Designing a nanobody against tubulin-specific chaperone A

A methionine juts from a helix of tubulin-specific chaperone A from flowering plants, a greasy side chain with acidic neighbours. This protein is our target, and the binder is a nanobody.

Target sequence: MATMRNLKIKTGTCKRIIKELHSYEKEVEREAAKTADMKEKGADSYDLKQQENVLAESRMMVPDCRKRLEAALADLKGTLGELEESEQKSGPEIDDARRTIVEGRP

Starting nanobody: QVQLQESGGGLVQAGGSLRLSCKASGITDNSYIMTWYRQAPGKERELVALIYNGVTTRTVDSVKGRFTISRDNVQNTVYLEMNNLKPEDTAVYYCNARKRGQIYGYWGQGTQVTVSS

Structure prediction before any mutation:
Amino acid sequence: MATMRNLKIKTGTCKRIIKELHSYEKEVEREAAKTADMKEKGADSYDLKQQENVLAESRMMVPDCRKRLEAALADLKGTLGELEESEQKSGPEIDDARRTIVEGRP
Amino acid sequence: QVQLQESGGGLVQAGGSLRLSCKASGITDNSYIMTWYRQAPGKERELVALIYNGVTTRTVDSVKGRFTISRDNVQNTVYLEMNNLKPEDTAVYYCNARKRGQIYGYWGQGTQVTVSS
């Protein structure tokens, strides 16, 4: 049975994963920009190779995090739907869950 | 001082298995990204697998389902379990340890893996 407590817990899980994903995406953007700058400036080949490794490593973190988010959002949506079917359609937990689902969309 | 020493390489027939070890002295916590790279003759060194925060693992698609990276925090050792080996897996395998936010890390000397048909 879905409860407001369950909804709150699952909303929190989604929020943590969203924050984690945004952190990985920002890291990829920063490392990609740094790599591009090093290429433009003709950086030492050894230094450039090390930076390319850093970028490749940062990119590997994103796909699995996205999959985790998709699963958590599906779980949250299911709980929200059960509450709506039982006429629990408003309240701070409901509003927070709905905002989080919008925030977590690709 | 961080030092990495790989072991466990060797000659194996296609379809076989090997487990590589990377003993990491001087690393006492989960703040390092531990990574296996490999370099085949005439090719650039390439990423194979990494373990982040001591628990989160990733592998490249070419070895997905065949290679598994893991870490034993007590022995301070990172493993690469390699199954269903193919001749194209022939390479020198290197262990790398790098703190997030740093460009340079520590490299081991490498261990040769040769897969015969």
């Amino acid at each position: 049975m879905a409860t407001m407590r369950n909804l709150k817990i699952k909303t929190g899980t989604c929020k943590r994963i969203i924050k984690e994903l945004h952190s990985y995406e920002k890291e990829v953007e920063r490392e990609a920009a740094k790599t591009a700058d090093m290429k433009e400036k003709g950086a030492d080949s050894y230094d450039l190779k090390q930076q390319e490794n850093v970028l490749a490593e940062s990119r590997m973190m994103v796909p699995d995090c996205r999959k985790r988010l998709e699963a958590a959002l599906a779980d949250l949506k299911g709980t929200l739907g059960e509450l709506e079917e039982s006429e629990q359609k408003s309240g701070p937990e409901i509003d927070d869950a709905r905002r989080t689902i919008v925030e977590g969309r690709p | 001082q961080v030092q990495l020493q790989e072991s466990g390489g060797g000659l194996v027939q296609a379809g076989g298995s090997l487990r590589l070890s990377c003993k990491a002295s001087g690393i006492t916590d989960n703040s390092y990204i531990m990574t296996w790279y490999r370099q085949a003759p005439g090719k650039e060194r390439e990423l194979v697998a990494l373990i982040y925060n001591g628990v989160t693992t990733r592998t490249v698609d070419s070895v997905k389902g065949r290679f598994t990276i893991s870490r034993d925090n007590v022995q301070n050792t990172v493993y690469l379990e390699m199954n269903n080996l193919k001749p194209e897996d022939t390479a020198v395998y290197y262990c790398n340890a790098r703190k997030r936010g740093q460009i340079y890390g520590y490299w081991g000397q490498g261990t040769q893996v040769t897969v015969s048909s």

All structures and effects on binding are computed estimates, untested by experiment. Numbering runs sequentially along each chain. Each trial mutates the parent sequence, meaning the best nanobody so far, and only improvements are carried forward.

Binder Leu50, in the CDR2 loop, rests against target Glu57 and Met60, while Thr59 grazes that methionine. Would phenylalanine in place of Leu50 and isoleucine in place of Thr59 change binding? Yes, it is predicted to be far weaker. No reliable pose emerges; the ring may crowd the helix, though either mutation could be responsible.

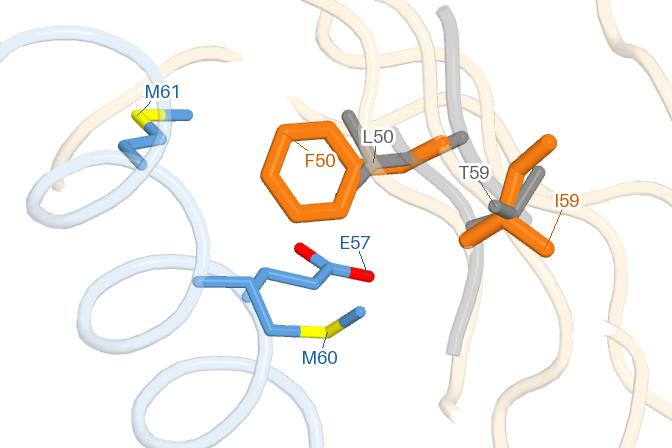
Phe50 and Ile59 near target Glu57, Met60 and Met61, with old side chains gray, new ones orange and target residues blue. Throughout, dashed lines are the polar contacts of just the one model drawn; only those that persist from model to model count as bonds in the text.

Does isoleucine in place of Thr35, with histidine in place of Arg98, cost us anything? In CDR3, Arg98 touches target Val54 and forms a salt bridge with Glu57, which CDR1's Thr35 only brushes. Much predicted binding is lost. The nanobody has no dependable placement, plausibly because histidine is short and mostly uncharged.

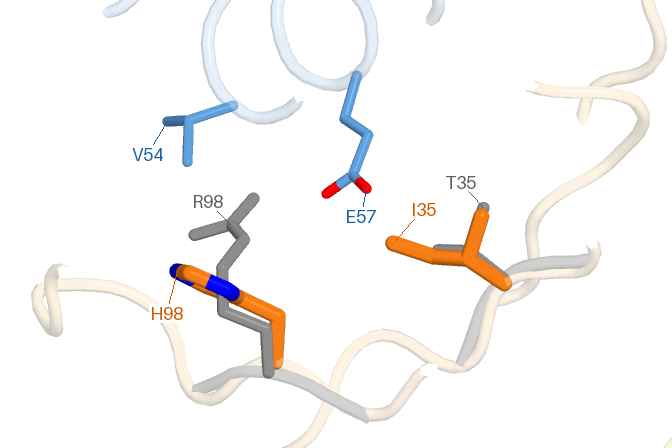
His98 and Ile35, overlaid on the earlier pose, near target Val54 and Glu57.

Would tyrosine alone in place of Arg98, the partner of target Glu57, improve our hit? No, it is a large predicted setback. The pose is uncertain, suggesting that an aromatic ring cannot substitute for the charge pair.

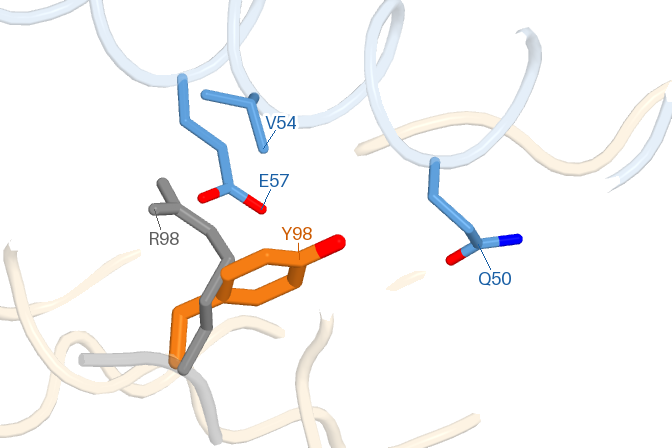
Tyr98, overlaid on the earlier pose, near target Gln50, Val54 and Glu57.

Binder Arg100, in CDR3, lies against target Tyr24 and pairs with Glu27. What is the impact of tryptophan in place of both Arg100 and Leu50? Computed binding strength falls sharply. No convincing complex forms, perhaps through added bulk, the missing charge, or both.

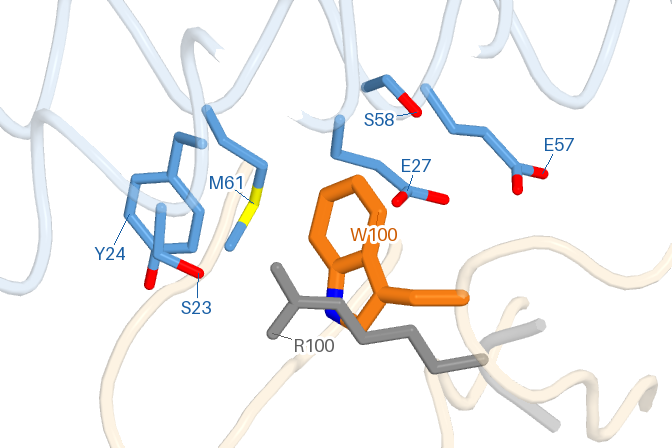
Trp100 near target Tyr24, Glu27 and Met61.

Would lysine in place of Arg98, with aspartate in place of Ile103, alter binding? The isoleucine, also in CDR3, contacts target Gln50 and Gln51. Modelled binding is far weaker, with no settled pose. Lysine keeps the charge but lacks arginine's reach and forked tip, although the aspartate could equally be at fault.

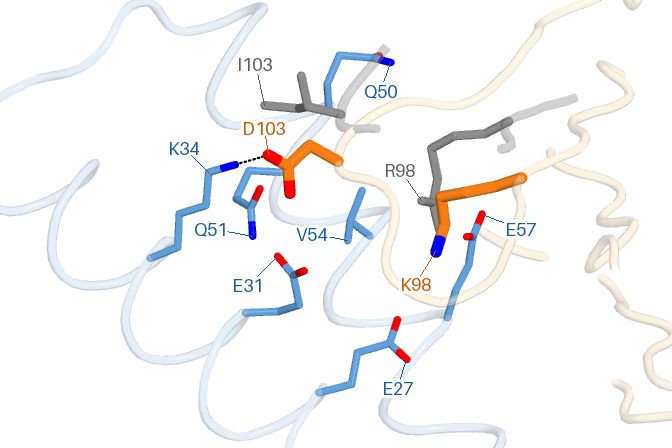
Asp103 and Lys98 near target Gln50, Gln51 and Glu57.

Is there a cost to serine in place of Arg98, beside target Val54 and Glu57? Yes, a heavy predicted loss. Placement becomes unreliable, presumably because a small neutral side chain supplies neither packing nor a salt bridge.

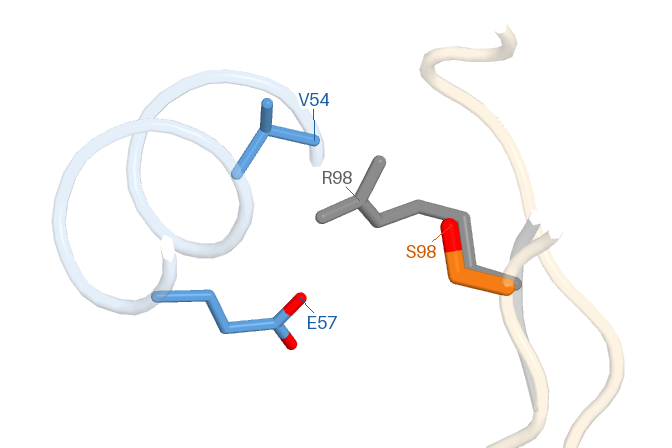
Ser98, overlaid on the earlier pose, near target Val54 and Glu57.

Would valine in place of Leu50, against target Glu57 and Met60, improve on the parent sequence? No, it is a predicted setback, though milder than those so far. The pose is again doubtful; valine may be too short to fill leucine's space.

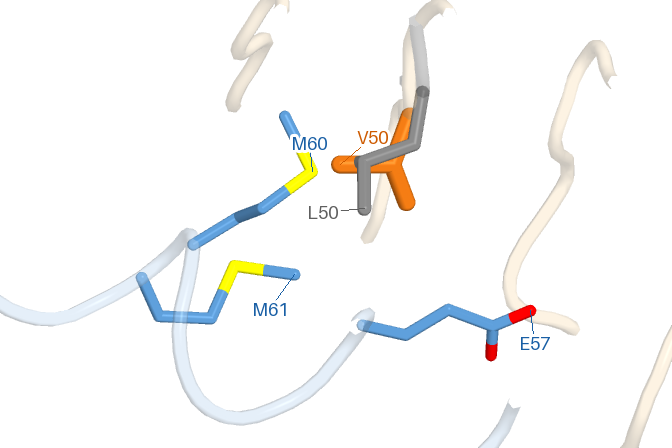
Val50 near target Glu57, Met60 and Met61.

What happens with tyrosine in place of Arg98 and isoleucine in place of Arg100, the partners of target Glu57 and Glu27? Predicted binding strength drops steeply. No trustworthy pose remains, and since Tyr98 did that alone, we learn little about Ile100.

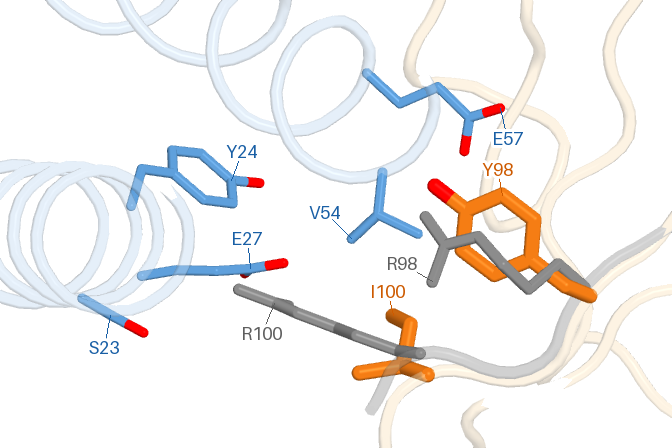
Ile100 and Tyr98, overlaid on the earlier pose, near target Tyr24, Glu27 and Glu57.

Binder Ile33, in CDR1, skims target Glu57, which Leu50 also contacts. Would leucine in place of Ile33 and tyrosine in place of Leu50 make a difference? Yes, far weaker binding is expected. The complex is unresolved, as with every ring tried at position 50, which hints at crowding, though none was tried alone.

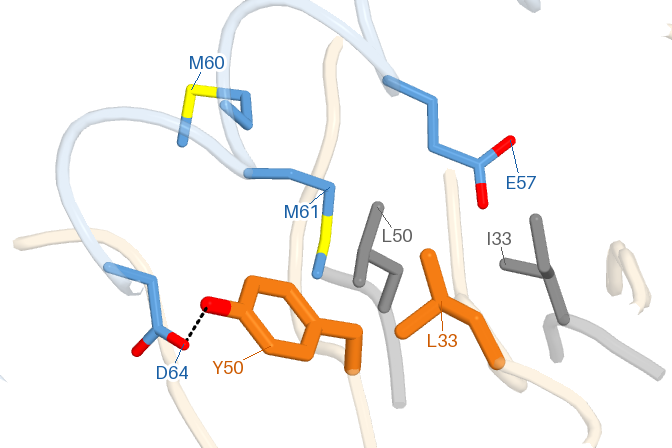
Tyr50 and Leu33 near target Glu57, Met60 and Met61.

In CDR2, Thr56 grazes target Met61, while Arg58 lies across Met60 and Met61, hydrogen-bonds to the Met60 backbone and pairs with Asp64. Do serine in place of Thr56 and glutamine in place of Arg58 cost us anything? No, predicted binding gains, and both mutations enter the parent sequence. Gln58 contacts target Met60 and Asp64, and Ser56 brushes target Glu20 and Arg68. With a salt bridge and a hydrogen bond gone, the contacts do not explain the gain.

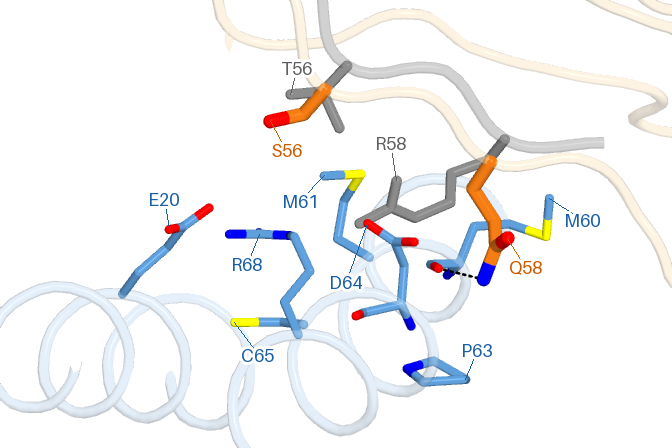
Gln58 and Ser56 near target Glu20, Met60, Asp64 and Arg68.

Binder Tyr104, in CDR3, touches target Tyr46 and Gln50 and hydrogen-bonds to Asp47. Would lysine in place of Tyr104, with valine in place of Arg98, improve our hit? No, it is a computed setback. The nanobody adopts a different pose, with Val98 against target Arg99 and Lys104 against target Pro92, perhaps because its former anchors are missing.

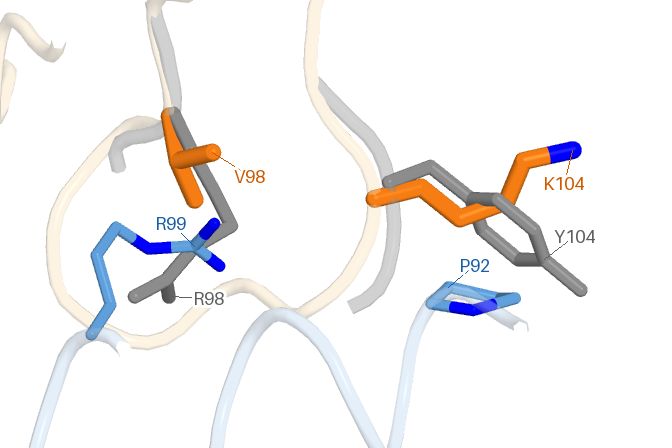
Lys104 and Val98 near target Pro92 and Arg99, with the old binder overlaid on the new pose.

What is the effect of phenylalanine in place of Asn96, a CDR3 residue just reaching target Glu57, and methionine in place of Arg98? Modelled binding strength decreases greatly, and no clear pose survives. Methionine offers length without charge, which is probably insufficient, though the new ring may also interfere.

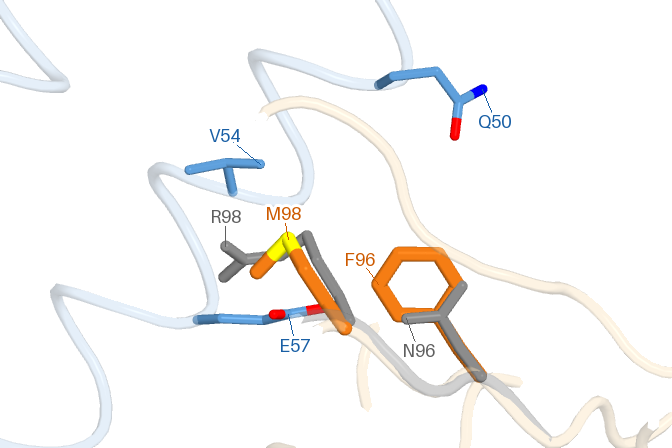
Met98 and Phe96, overlaid on the earlier pose, near target Gln50, Val54 and Glu57.

Would asparagine in place of Gln58, which leans on target Met60 and Asp64, leave the nanobody binding any differently? Yes, more strongly by prediction, and the mutation is kept. Asn58 holds both contacts and restores the hydrogen bond to the Met60 backbone, although binder Arg100 loses packing against target Glu27. Being one carbon shorter seems to position the amide better.

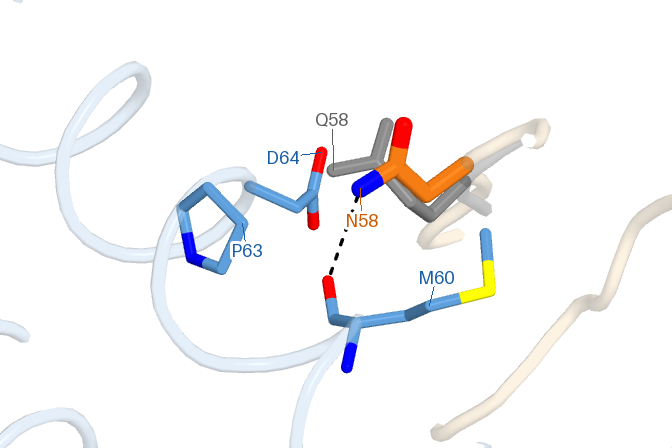
Asn58 near target Met60, Pro63 and Asp64.

In CDR3, Gly101 has no lasting target contact, while Ile103 meets target Gln50 and Gln51. Do we pay for serine in place of Gly101 and phenylalanine in place of Ile103? No, computed binding improves, and both join the parent sequence. Phe103 keeps those contacts, reaches target Asp47 and makes a backbone hydrogen bond to Gln50. Ser101 finds no steady partner, so the broad ring is a plausible explanation, but this trial cannot separate the two.

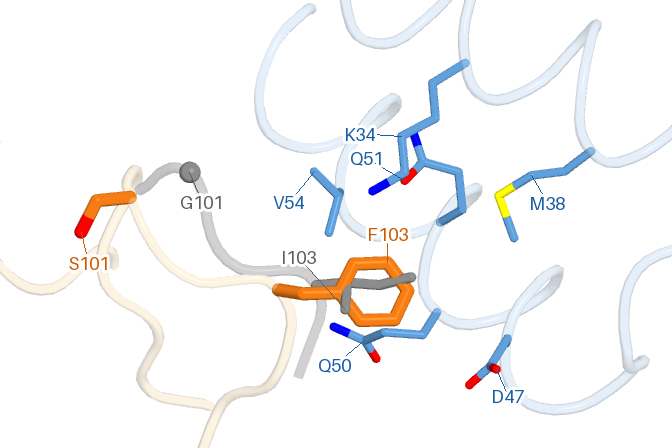
Phe103 and Ser101 near target Asp47, Gln50 and Gln51.

With those changes aboard, would serine in place of Arg98, still paired with target Glu57, improve our hit? No, it is again a large predicted setback. The pose becomes unreliable, so the gains elsewhere apparently cannot replace this arginine.

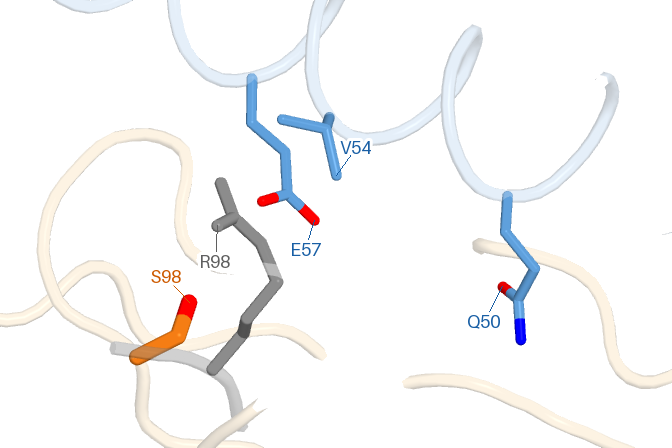
Ser98 near target Gln50, Val54 and Glu57.

What follows from leucine in place of Thr57, a CDR2 residue grazing target Asp64, and valine in place of Phe103, which covers target Asp47, Gln50 and Gln51? Predicted binding strength decreases. Leu57 meets target Met60, Met61 and Asp64, and Val103 meets target Gln50 and Val54. Packing grows elsewhere too, but binder Tyr52, Asn53 and Asn58 lose hydrogen bonds, suggesting that greasy contact comes at the expense of polar fit.

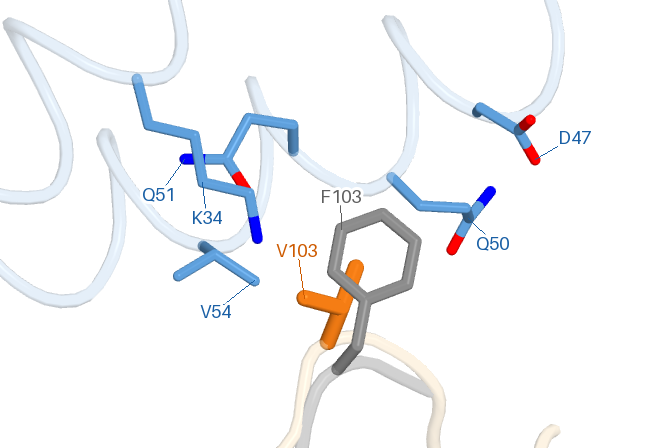
Val103 near target Asp47, Gln50, Gln51 and Val54.

Would isoleucine in place of Phe103 and histidine in place of Tyr104, where both old rings contact target Asp47 and Gln50, change binding? Yes, it is modelled as weaker. Ile103 touches target Gln50 and Gln51, and His104 only Gln50. Neither holds Asp47, and binder Tyr52 and Asn53 lose hydrogen bonds, which together may explain the decline.

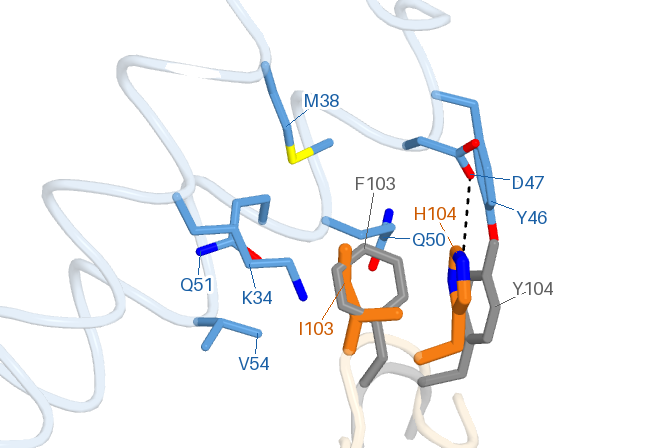
Ile103 and His104 near target Tyr46, Asp47 and Gln50.

Binder Tyr52, in CDR2, sits against target Tyr24 and Met61 and hydrogen-bonds to the latter's backbone. Does leucine in place of Tyr52, with arginine in place of Thr35 near target Glu57, cost anything? Yes, a great deal of predicted binding. No credible pose results; leucine lacks the ring and hydroxyl, and arginine may not fit where threonine did.

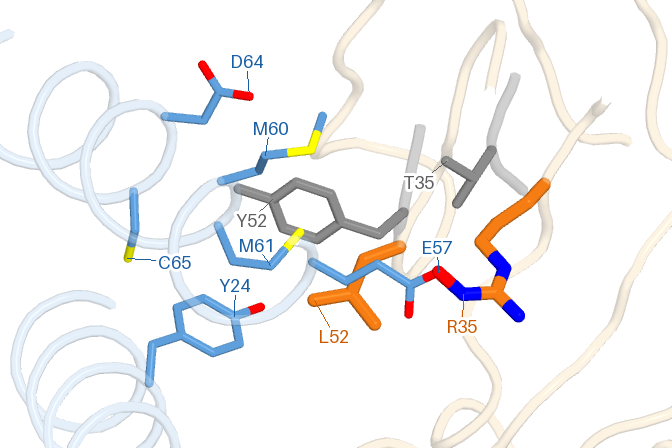
Leu52 and Arg35 near target Tyr24, Glu57 and Met61.

Binder Asn53, in CDR2, hydrogen-bonds to target Glu20 and Tyr24. Would serine in place of Asn53, with leucine in place of Phe103 beside target Asp47, improve on the parent sequence? No, it is a predicted setback. Ser53 makes no stable contact, and Leu103 retains target Gln50 and Gln51 but misses Asp47. Either side chain may simply fall short.

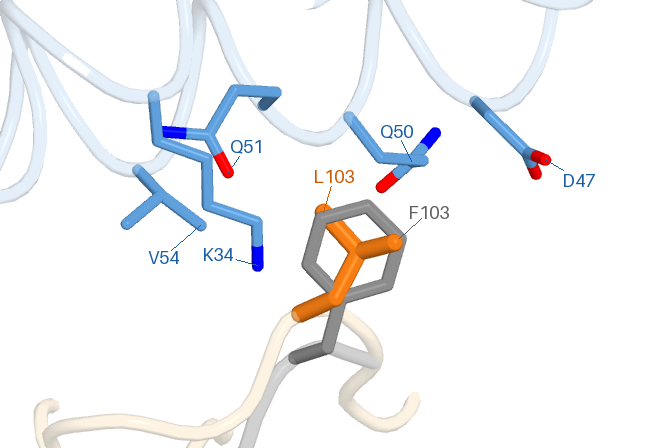
Leu103 near target Asp47, Gln50 and Gln51.

The best design overall therefore carries Ser56, Asn58, Ser101 and Phe103. It is predicted to bind far better than the starting nanobody, with a confidently modelled interface.

Final nanobody: QVQLQESGGGLVQAGGSLRLSCKASGITDNSYIMTWYRQAPGKERELVALIYNGVSTNTVDSVKGRFTISRDNVQNTVYLEMNNLKPEDTAVYYCNARKRSQFYGYWGQGTQVTVSS

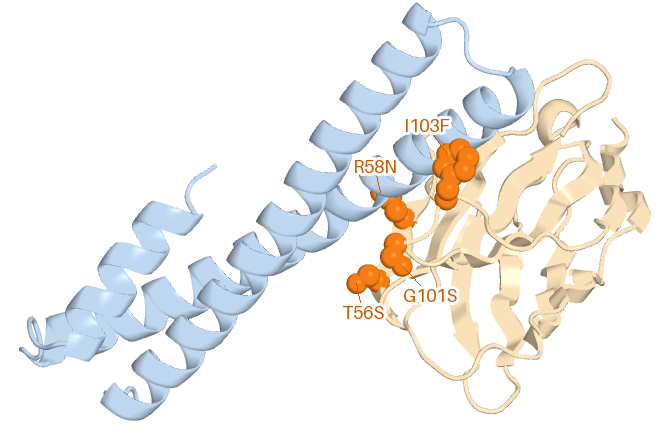
The final complex, with the target pale blue, the binder pale orange and side chains that differ from the start as orange spheres.

So what does this target want from a binder? The predictions favor arginine at binder position 98, facing target Glu57 and Val54; every variant without it fares worse. Around target Met60, they favor medium-sized hydrophobic packing from Leu50, supported by the unchanged framework residues Leu47 and Val60, and a short amide at position 58 that bonds to the target backbone.

On one flank, the favored design keeps binder Tyr52 against target Tyr24 and Met61, binder Asn53 bonded to target Glu20, and Arg100 paired with target Glu27, while Ser56 bonds to target Asp64. On the other, it sets the aromatic Phe103 and Tyr104 over target Asp47 and Gln50. These flanking preferences are less certain, since they come from paired mutations. The predictions discourage removing the arginines at 98 and 100, shrinking Leu50 or replacing it with a ring, and trading hydrogen bonds for extra hydrophobic contact.